Nanobody design against a BlaI/MecI/CopY family regulator

The target was a BlaI/MecI/CopY family transcriptional regulator from Alphaproteobacteria.

Target sequence: MQPPSPSEMAVLKTLWNEGALSAREVHARLGGPQDWSYSTTRTLISRMVEKGLVSRRDSHGLAVFAPALSKAAVLSGMVRRFSAQVFDLDAPLPASAFAGSPLLDDDDLAELETLLEQEGGEKEN

Starting nanobody, numbered sequentially along the chain: QLQLVESGGGLVQAGGSMRLSCAASRNIRRYVMGWHRQAPGKQRELVAKIDNRVPDYADSVKGRFTISRDNTKNTVYLQMNSLKVEDTAVYYCAASRLGSTRAYWGQGTQVTVSS

The structures here were predicted, and every binding outcome was inferred from them rather than measured.

Step 1. Val54Phe, in CDR2 of the binder, was predicted to strengthen binding greatly. Valine had only grazed target Arg57 and Ser59, whereas phenylalanine lay against target Ala20, Ser59, Leu62 and Val64 and made a backbone hydrogen bond to Arg57. The ring probably covered a largely nonpolar patch beyond valine's reach, outweighing losses that included the salt bridge from binder Asp51 to target Arg57. This design became the running best.

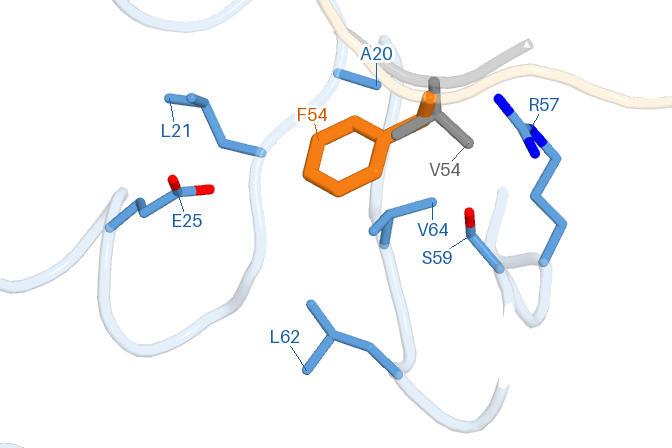
Val54Phe near target Ala20, Arg57, Ser59, Leu62 and Val64, with the old side chain in gray, the new one in orange and target residues in blue. Here and below, any dashes link polar atoms that lie close in one sampled model; the discussion ignores those that don't recur across predictions.

Step 2. Leu98Pro, in CDR3, gave a better predicted binder and was carried forward. Leucine had rested against target Trp16, Gly19 and Pro67, and proline kept only Trp16 and Pro67. The contacts did not explain the gain, but proline restricts the backbone and may have steadied the loop in a suitable shape.

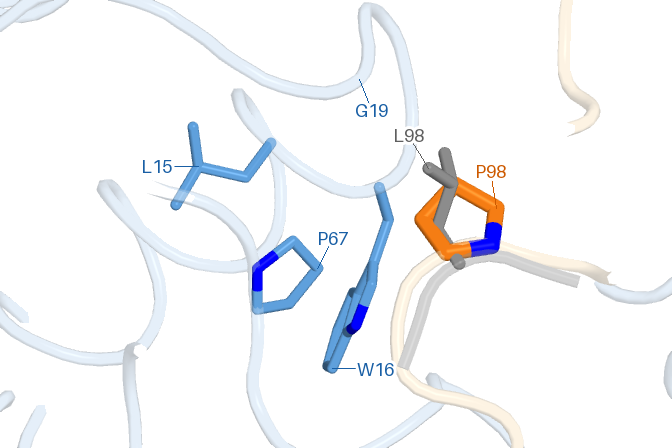
Leu98Pro beside target Trp16, Gly19 and Pro67.

Step 3. Arg29Val, in CDR1, left predicted binding about the same. Arginine had only brushed target Asn17 in the running best, so there was probably little to lose. Valine made no lasting contact, and binder Arg30 settled against that asparagine. The replacement was not kept.

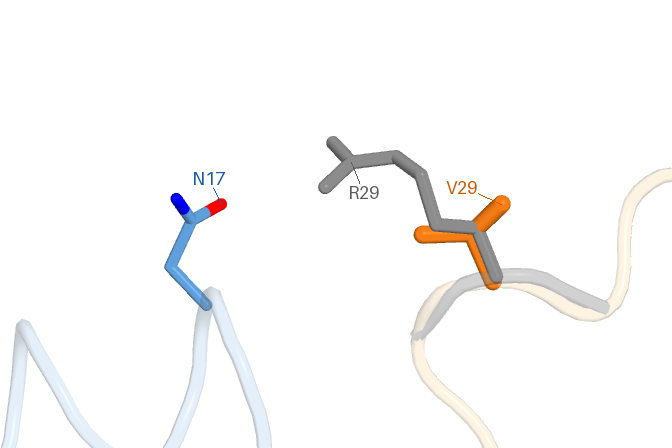
Arg29Val with target Asn17.

Step 4. With Arg97Lys and Tyr104Lys, both in CDR3, the design was predicted to bind more tightly and became the running best. Lys97 preserved the salt bridges to target Asp105 and Asp108 but lost arginine's packing against Asp107. Tyrosine had packed against and hydrogen-bonded to Asp107, which Lys104 scarcely reached. Elsewhere, target Asp106 gained a backbone hydrogen bond with binder Gln1 and a salt bridge with binder Arg26. Added positive charge may have suited this acidic stretch, but neither replacement could be credited alone.

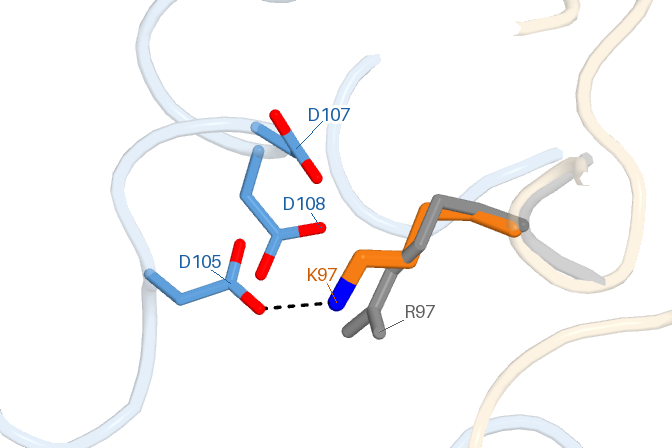
Arg97Lys near target Asp105, Asp107 and Asp108.

Step 5. Lys104Glu, in CDR3, was predicted to be tolerated, without displacing the running best. It exchanged a marginal contact with target Asp107 for a negative charge close to that aspartate. The lack of a penalty suggested that charge at position 104 mattered little.

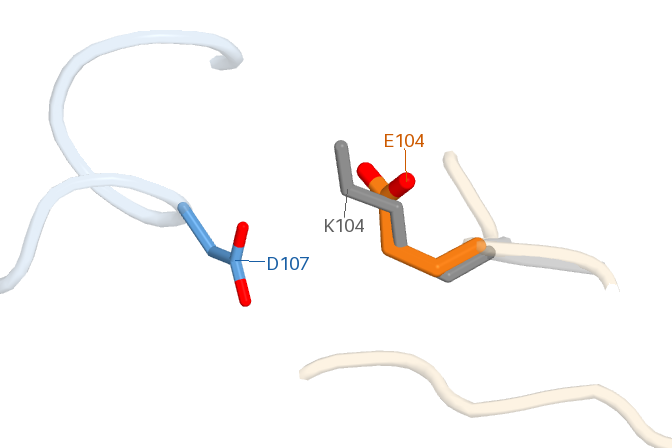
Lys104Glu next to target Asp107.

Step 6. Gly99Ala, in CDR3, made little difference to predicted binding and was not retained. Glycine's backbone had hydrogen-bonded to the backbone of target Ser70, while alanine instead touched target Ala68 and Leu69. Either the new packing compensated or the bond was dispensable.

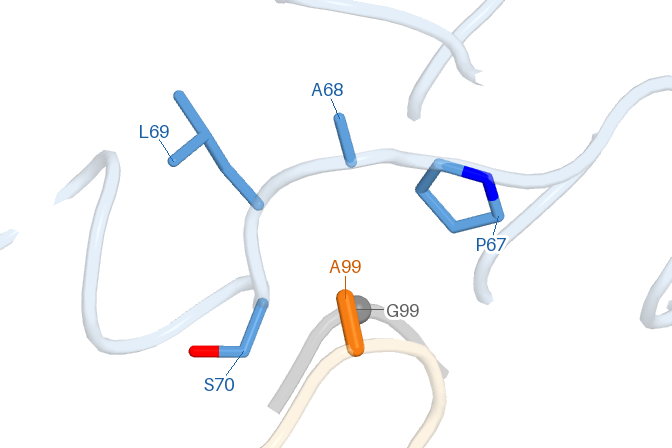
Gly99Ala alongside target Pro67, Ala68, Leu69 and Ser70.

Step 7. The CDR3 replacements Gly99Gln and Ser100Thr were together predicted to weaken binding and were dropped. Glutamine lay along target Ala68, Leu69 and Ser70 without glycine's backbone bond, and threonine lost serine's hydrogen bond to target Glu111. Binder Arg26 also lost its salt bridges to target Asp106 and Asp107, and binder Arg30 came near the like charge of target Lys71. Extra bulk may have shifted the binder, though the effects of the two replacements could not be separated.

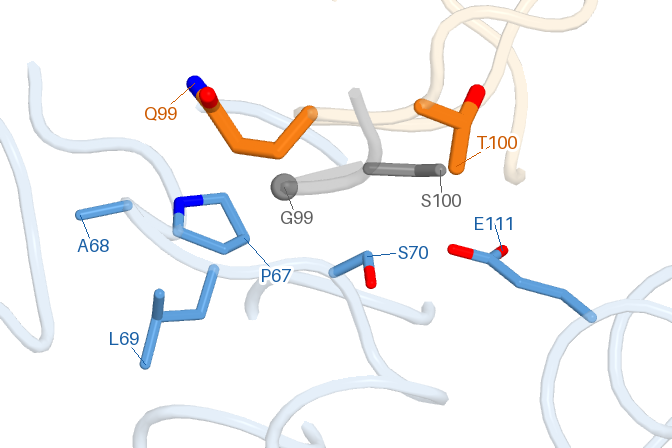
Gly99Gln and Ser100Thr with target Ala68, Leu69, Ser70 and Glu111.

Step 8. Pro55Ala in CDR2 and Arg102Leu in CDR3 produced a comparable predicted binder. Binder positions 54 and 55 lost their backbone hydrogen bonds to target Arg57. Leucine still leaned on target Glu111 but could not reproduce arginine's hydrogen bond to the backbone of target Ala110. New salt bridges, from binder Asp56 to target Arg57 and from binder Arg26 to target Asp105, may have offset these losses. The running best stood.

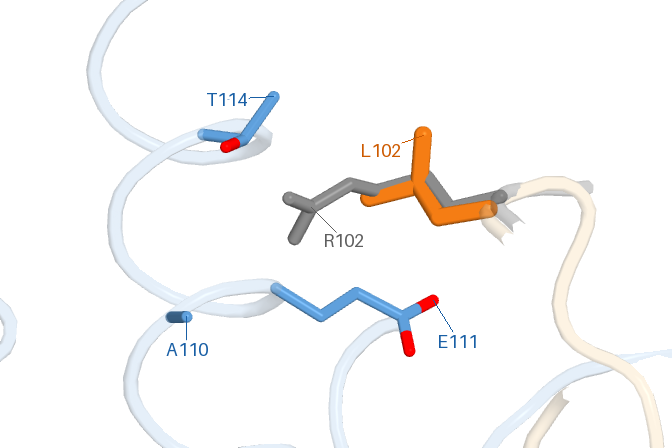
Arg102Leu near target Ala110, Glu111 and Thr114.

Step 9. Arg53Lys, in CDR2, was predicted to be neutral and was not carried forward. Both side chains formed a salt bridge with target Glu25, suggesting that either positive group could serve here.

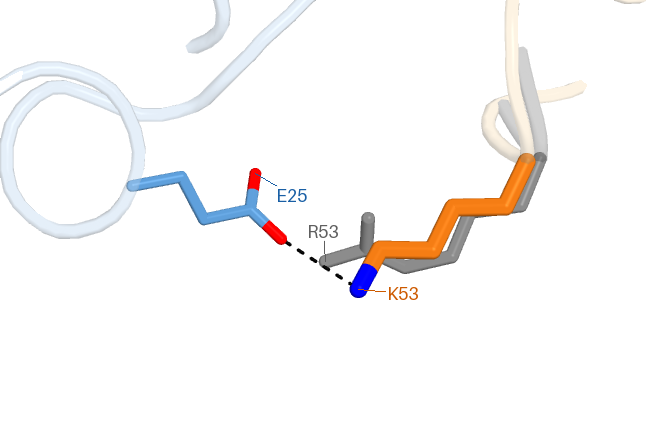
Arg53Lys beside target Glu25.

Step 10. Gly99Phe, in CDR3, was predicted to be severely damaging and was discarded. Phenylalanine spread over target Pro67, Ala68, Leu69 and Ser70, and the backbone bond to Ser70 disappeared. Binder Arg30 lost its hydrogen bond to target Asn17 and approached target Lys71. Since alanine had given up the Ser70 bond without penalty, the likelier cause was a large ring disturbing how the binder sat.

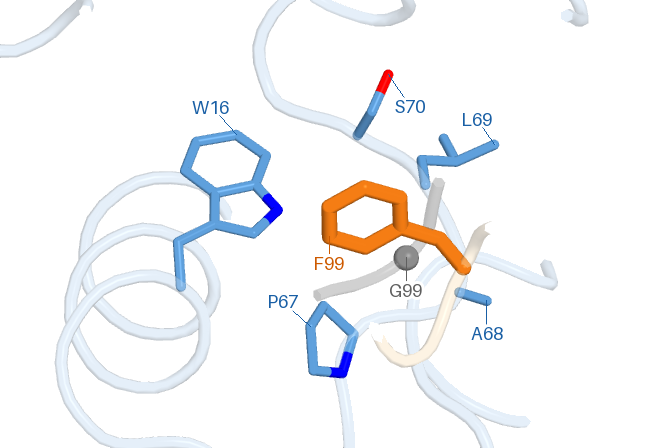
Gly99Phe with target Trp16, Pro67, Ala68, Leu69 and Ser70.

Step 11. The design carrying Asn52Met, in CDR2, was predicted to bind more weakly, so asparagine stayed. Asparagine had hydrogen-bonded to the backbone of target Glu18 and Ala20 while resting on Gly19, whereas methionine only skimmed Glu18 and Ala20. This stretch of target backbone appeared to suit a short polar amide better than a longer nonpolar chain.

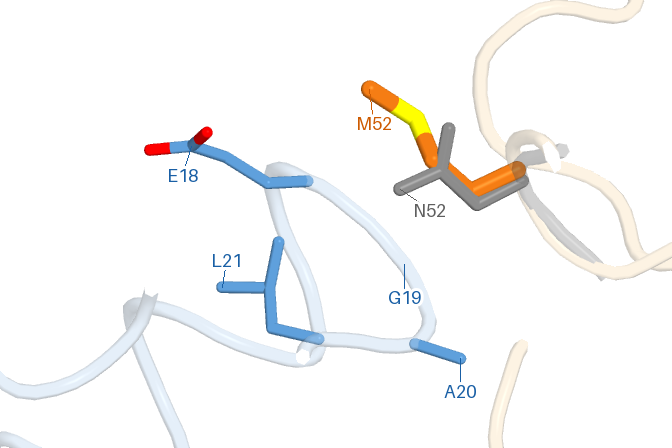
Asn52Met near target Glu18, Gly19, Ala20 and Leu21.

Step 12. Phe54Val in CDR2 and Pro98Leu in CDR3, which restored the starting residues, made a far poorer predicted binder. Valine retained only target Ser59 from the patch that phenylalanine had covered, and binder Asp51 lost its hold on target Ala20. Leucine met target Trp16 and Pro67 as proline had. The contact losses centered on CDR2, consistent with step 1, although both reversions may have contributed. Neither was kept.

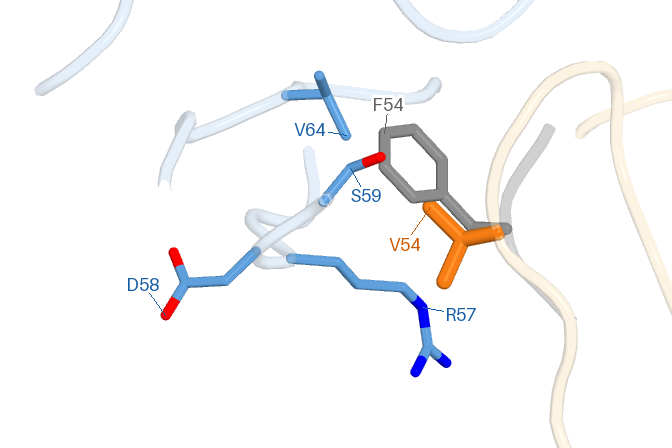
Phe54Val near target Arg57, Asp58, Ser59 and Val64, with the old binder superimposed on the new pose.

Step 13. Gly99Glu, in CDR3, was predicted to weaken binding sharply and was set aside. Glutamate traded the backbone bond with target Ser70 for packing along Ala68, Leu69 and Ser70, and neighboring binder Pro98 lost contact with target Trp16. As phenylalanine had fared similarly, size seemed the common problem, though burying a charge could have added to it.

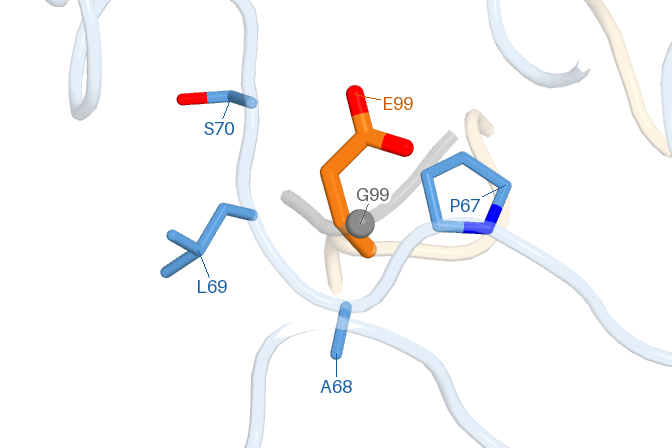
Gly99Glu beside target Pro67, Ala68, Leu69 and Ser70.

Step 14. Predicted binding was essentially unchanged by Arg26Asn in CDR1. Arginine had formed salt bridges with target Asp106 and Asp107, while asparagine found no stable partner. Those bridges apparently contributed little, as is common for ion pairs exposed to water. The running best retained arginine.

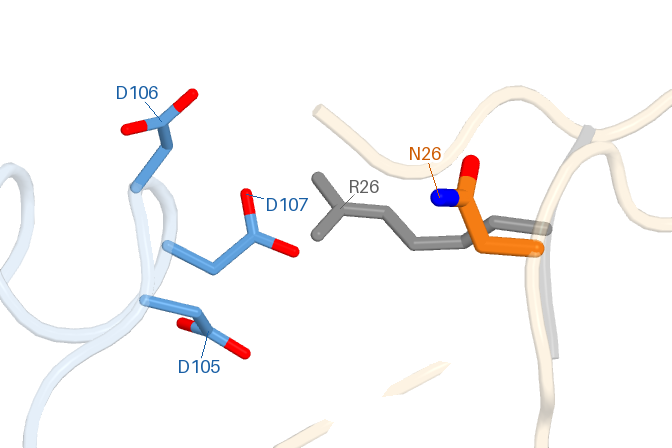
Arg26Asn with target Asp105, Asp106 and Asp107.

Step 15. Arg30Lys in CDR1 and Phe54Tyr in CDR2 were jointly predicted to be tolerated, with no advantage, and were not adopted. Lysine kept the hydrogen bond to target Asn17 but not the packing. Tyrosine preserved phenylalanine's contacts and also reached target Glu25, adding packing and a hydrogen bond. The aromatic ring common to both probably mattered more than the hydroxyl.

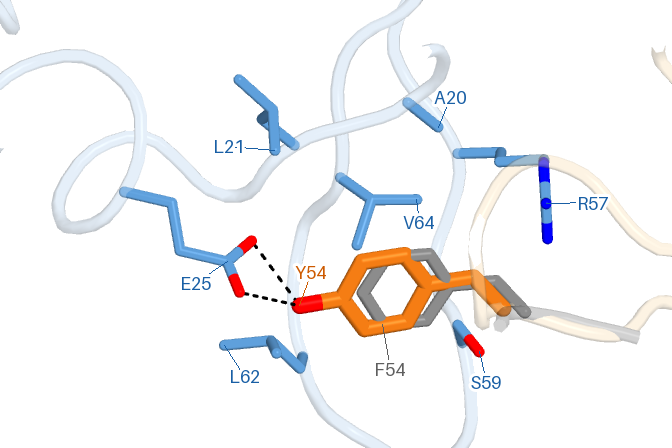
Phe54Tyr among target Ala20, Glu25, Arg57, Ser59, Leu62 and Val64.

Step 16. With Arg102His, in CDR3, the design was predicted to bind about as tightly as the running best, which stayed in place. Histidine remained against target Glu111 but lacked the hydrogen bond to the backbone of target Ala110. As with leucine in step 8, that bond seemed optional.

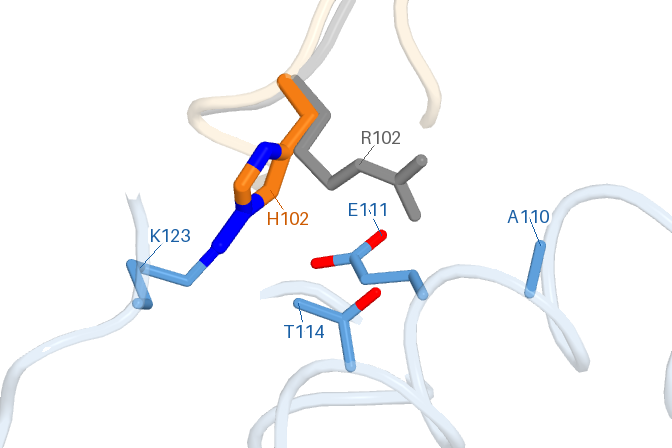
Arg102His near target Ala110, Glu111, Thr114 and Lys123.

Step 17. Ser100Gln, in CDR3, was predicted to be damaging and was not kept. Glutamine still hydrogen-bonded to target Glu111 and now packed against it, while binder Arg102 lost its own packing there and binder Arg26 lost its salt bridge to target Asp107. The longer side chain may have crowded the loop, but the contacts gave no clear cause.

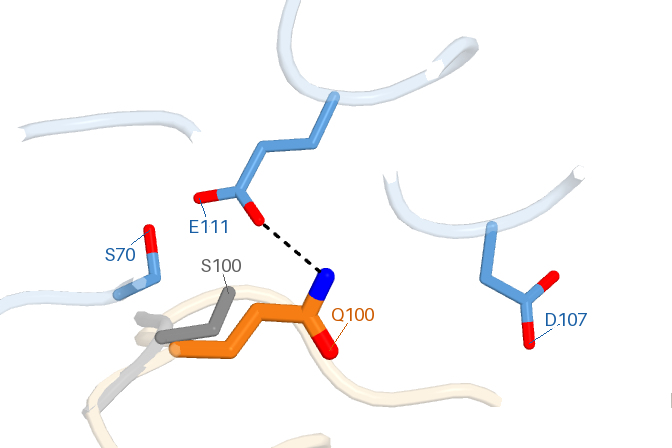
Ser100Gln with target Ser70, Asp107 and Glu111.

Step 18. Arg30Lys alone, in CDR1, yielded a similar predicted binder and was not taken forward. Lysine both hydrogen-bonded to and lay against target Asn17, as arginine had, so the two appeared interchangeable.

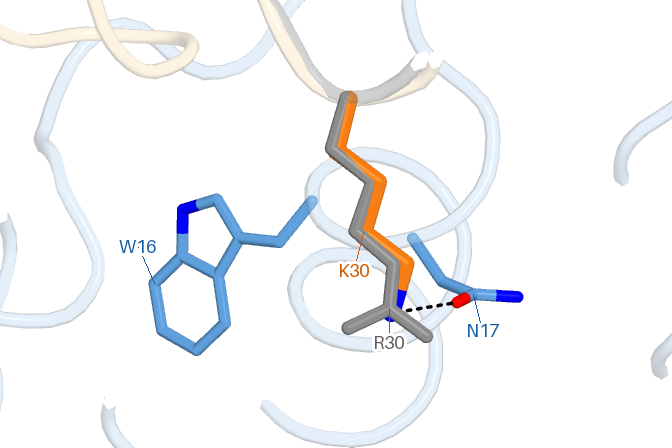
Arg30Lys beside target Trp16 and Asn17.

Step 19. Arg30Thr, in CDR1, was predicted neither to strengthen nor to weaken binding appreciably. The shorter threonine lost the hydrogen bond to target Asn17 and made only glancing contact with it and Trp16, suggesting that the bond was not essential. The running best was unchanged.

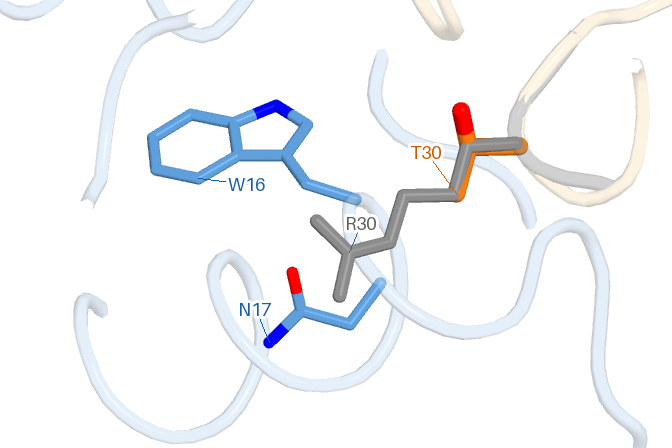
Arg30Thr near target Trp16 and Asn17.

The best design overall came from step 4 and carried Val54Phe, Arg97Lys, Leu98Pro and Tyr104Lys. It was predicted to bind far more tightly than the starting nanobody, and its interface was modelled with confidence.

Final sequence: QLQLVESGGGLVQAGGSMRLSCAASRNIRRYVMGWHRQAPGKQRELVAKIDNRFPDYADSVKGRFTISRDNTKNTVYLQMNSLKVEDTAVYYCAASKPGSTRAKWGQGTQVTVSS

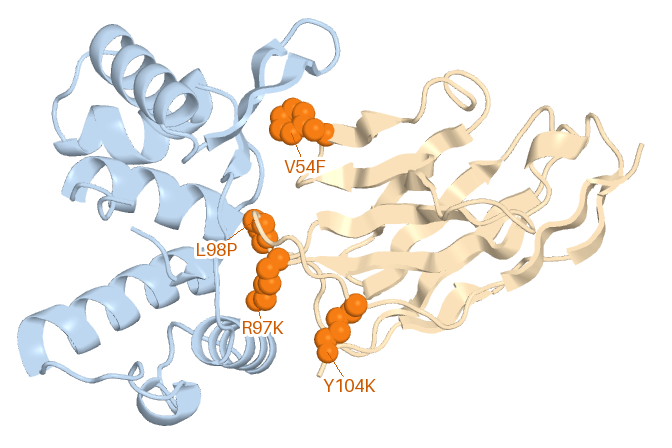
The whole final complex, with the target in pale blue, the binder in pale orange and side chains that differ from the start as orange spheres.

The predictions most clearly favored an aromatic ring at binder position 54, covering target Ala20, Ser59, Leu62 and Val64. Phenylalanine served, and tyrosine appeared comparable. They also favored asparagine at 52 to hydrogen-bond with the target backbone, and proline at 98 against target Trp16 and Pro67. Arginine or lysine suited position 53, opposite target Glu25, and position 97 paired with target Asp105 and Asp108, although uncharged residues were tried at neither. Lysines at 97 and 104 were advantageous as a pair.

Binder positions 26, 29, 30, 55, 102 and 104 accepted replacements with little predicted change. The changes to avoid, according to the predictions, were a return to valine at 54, methionine in place of the amide at 52, and bulk at 99 and 100. They favored glycine or alanine at 99 and serine at 100, even where larger side chains touched more of the target.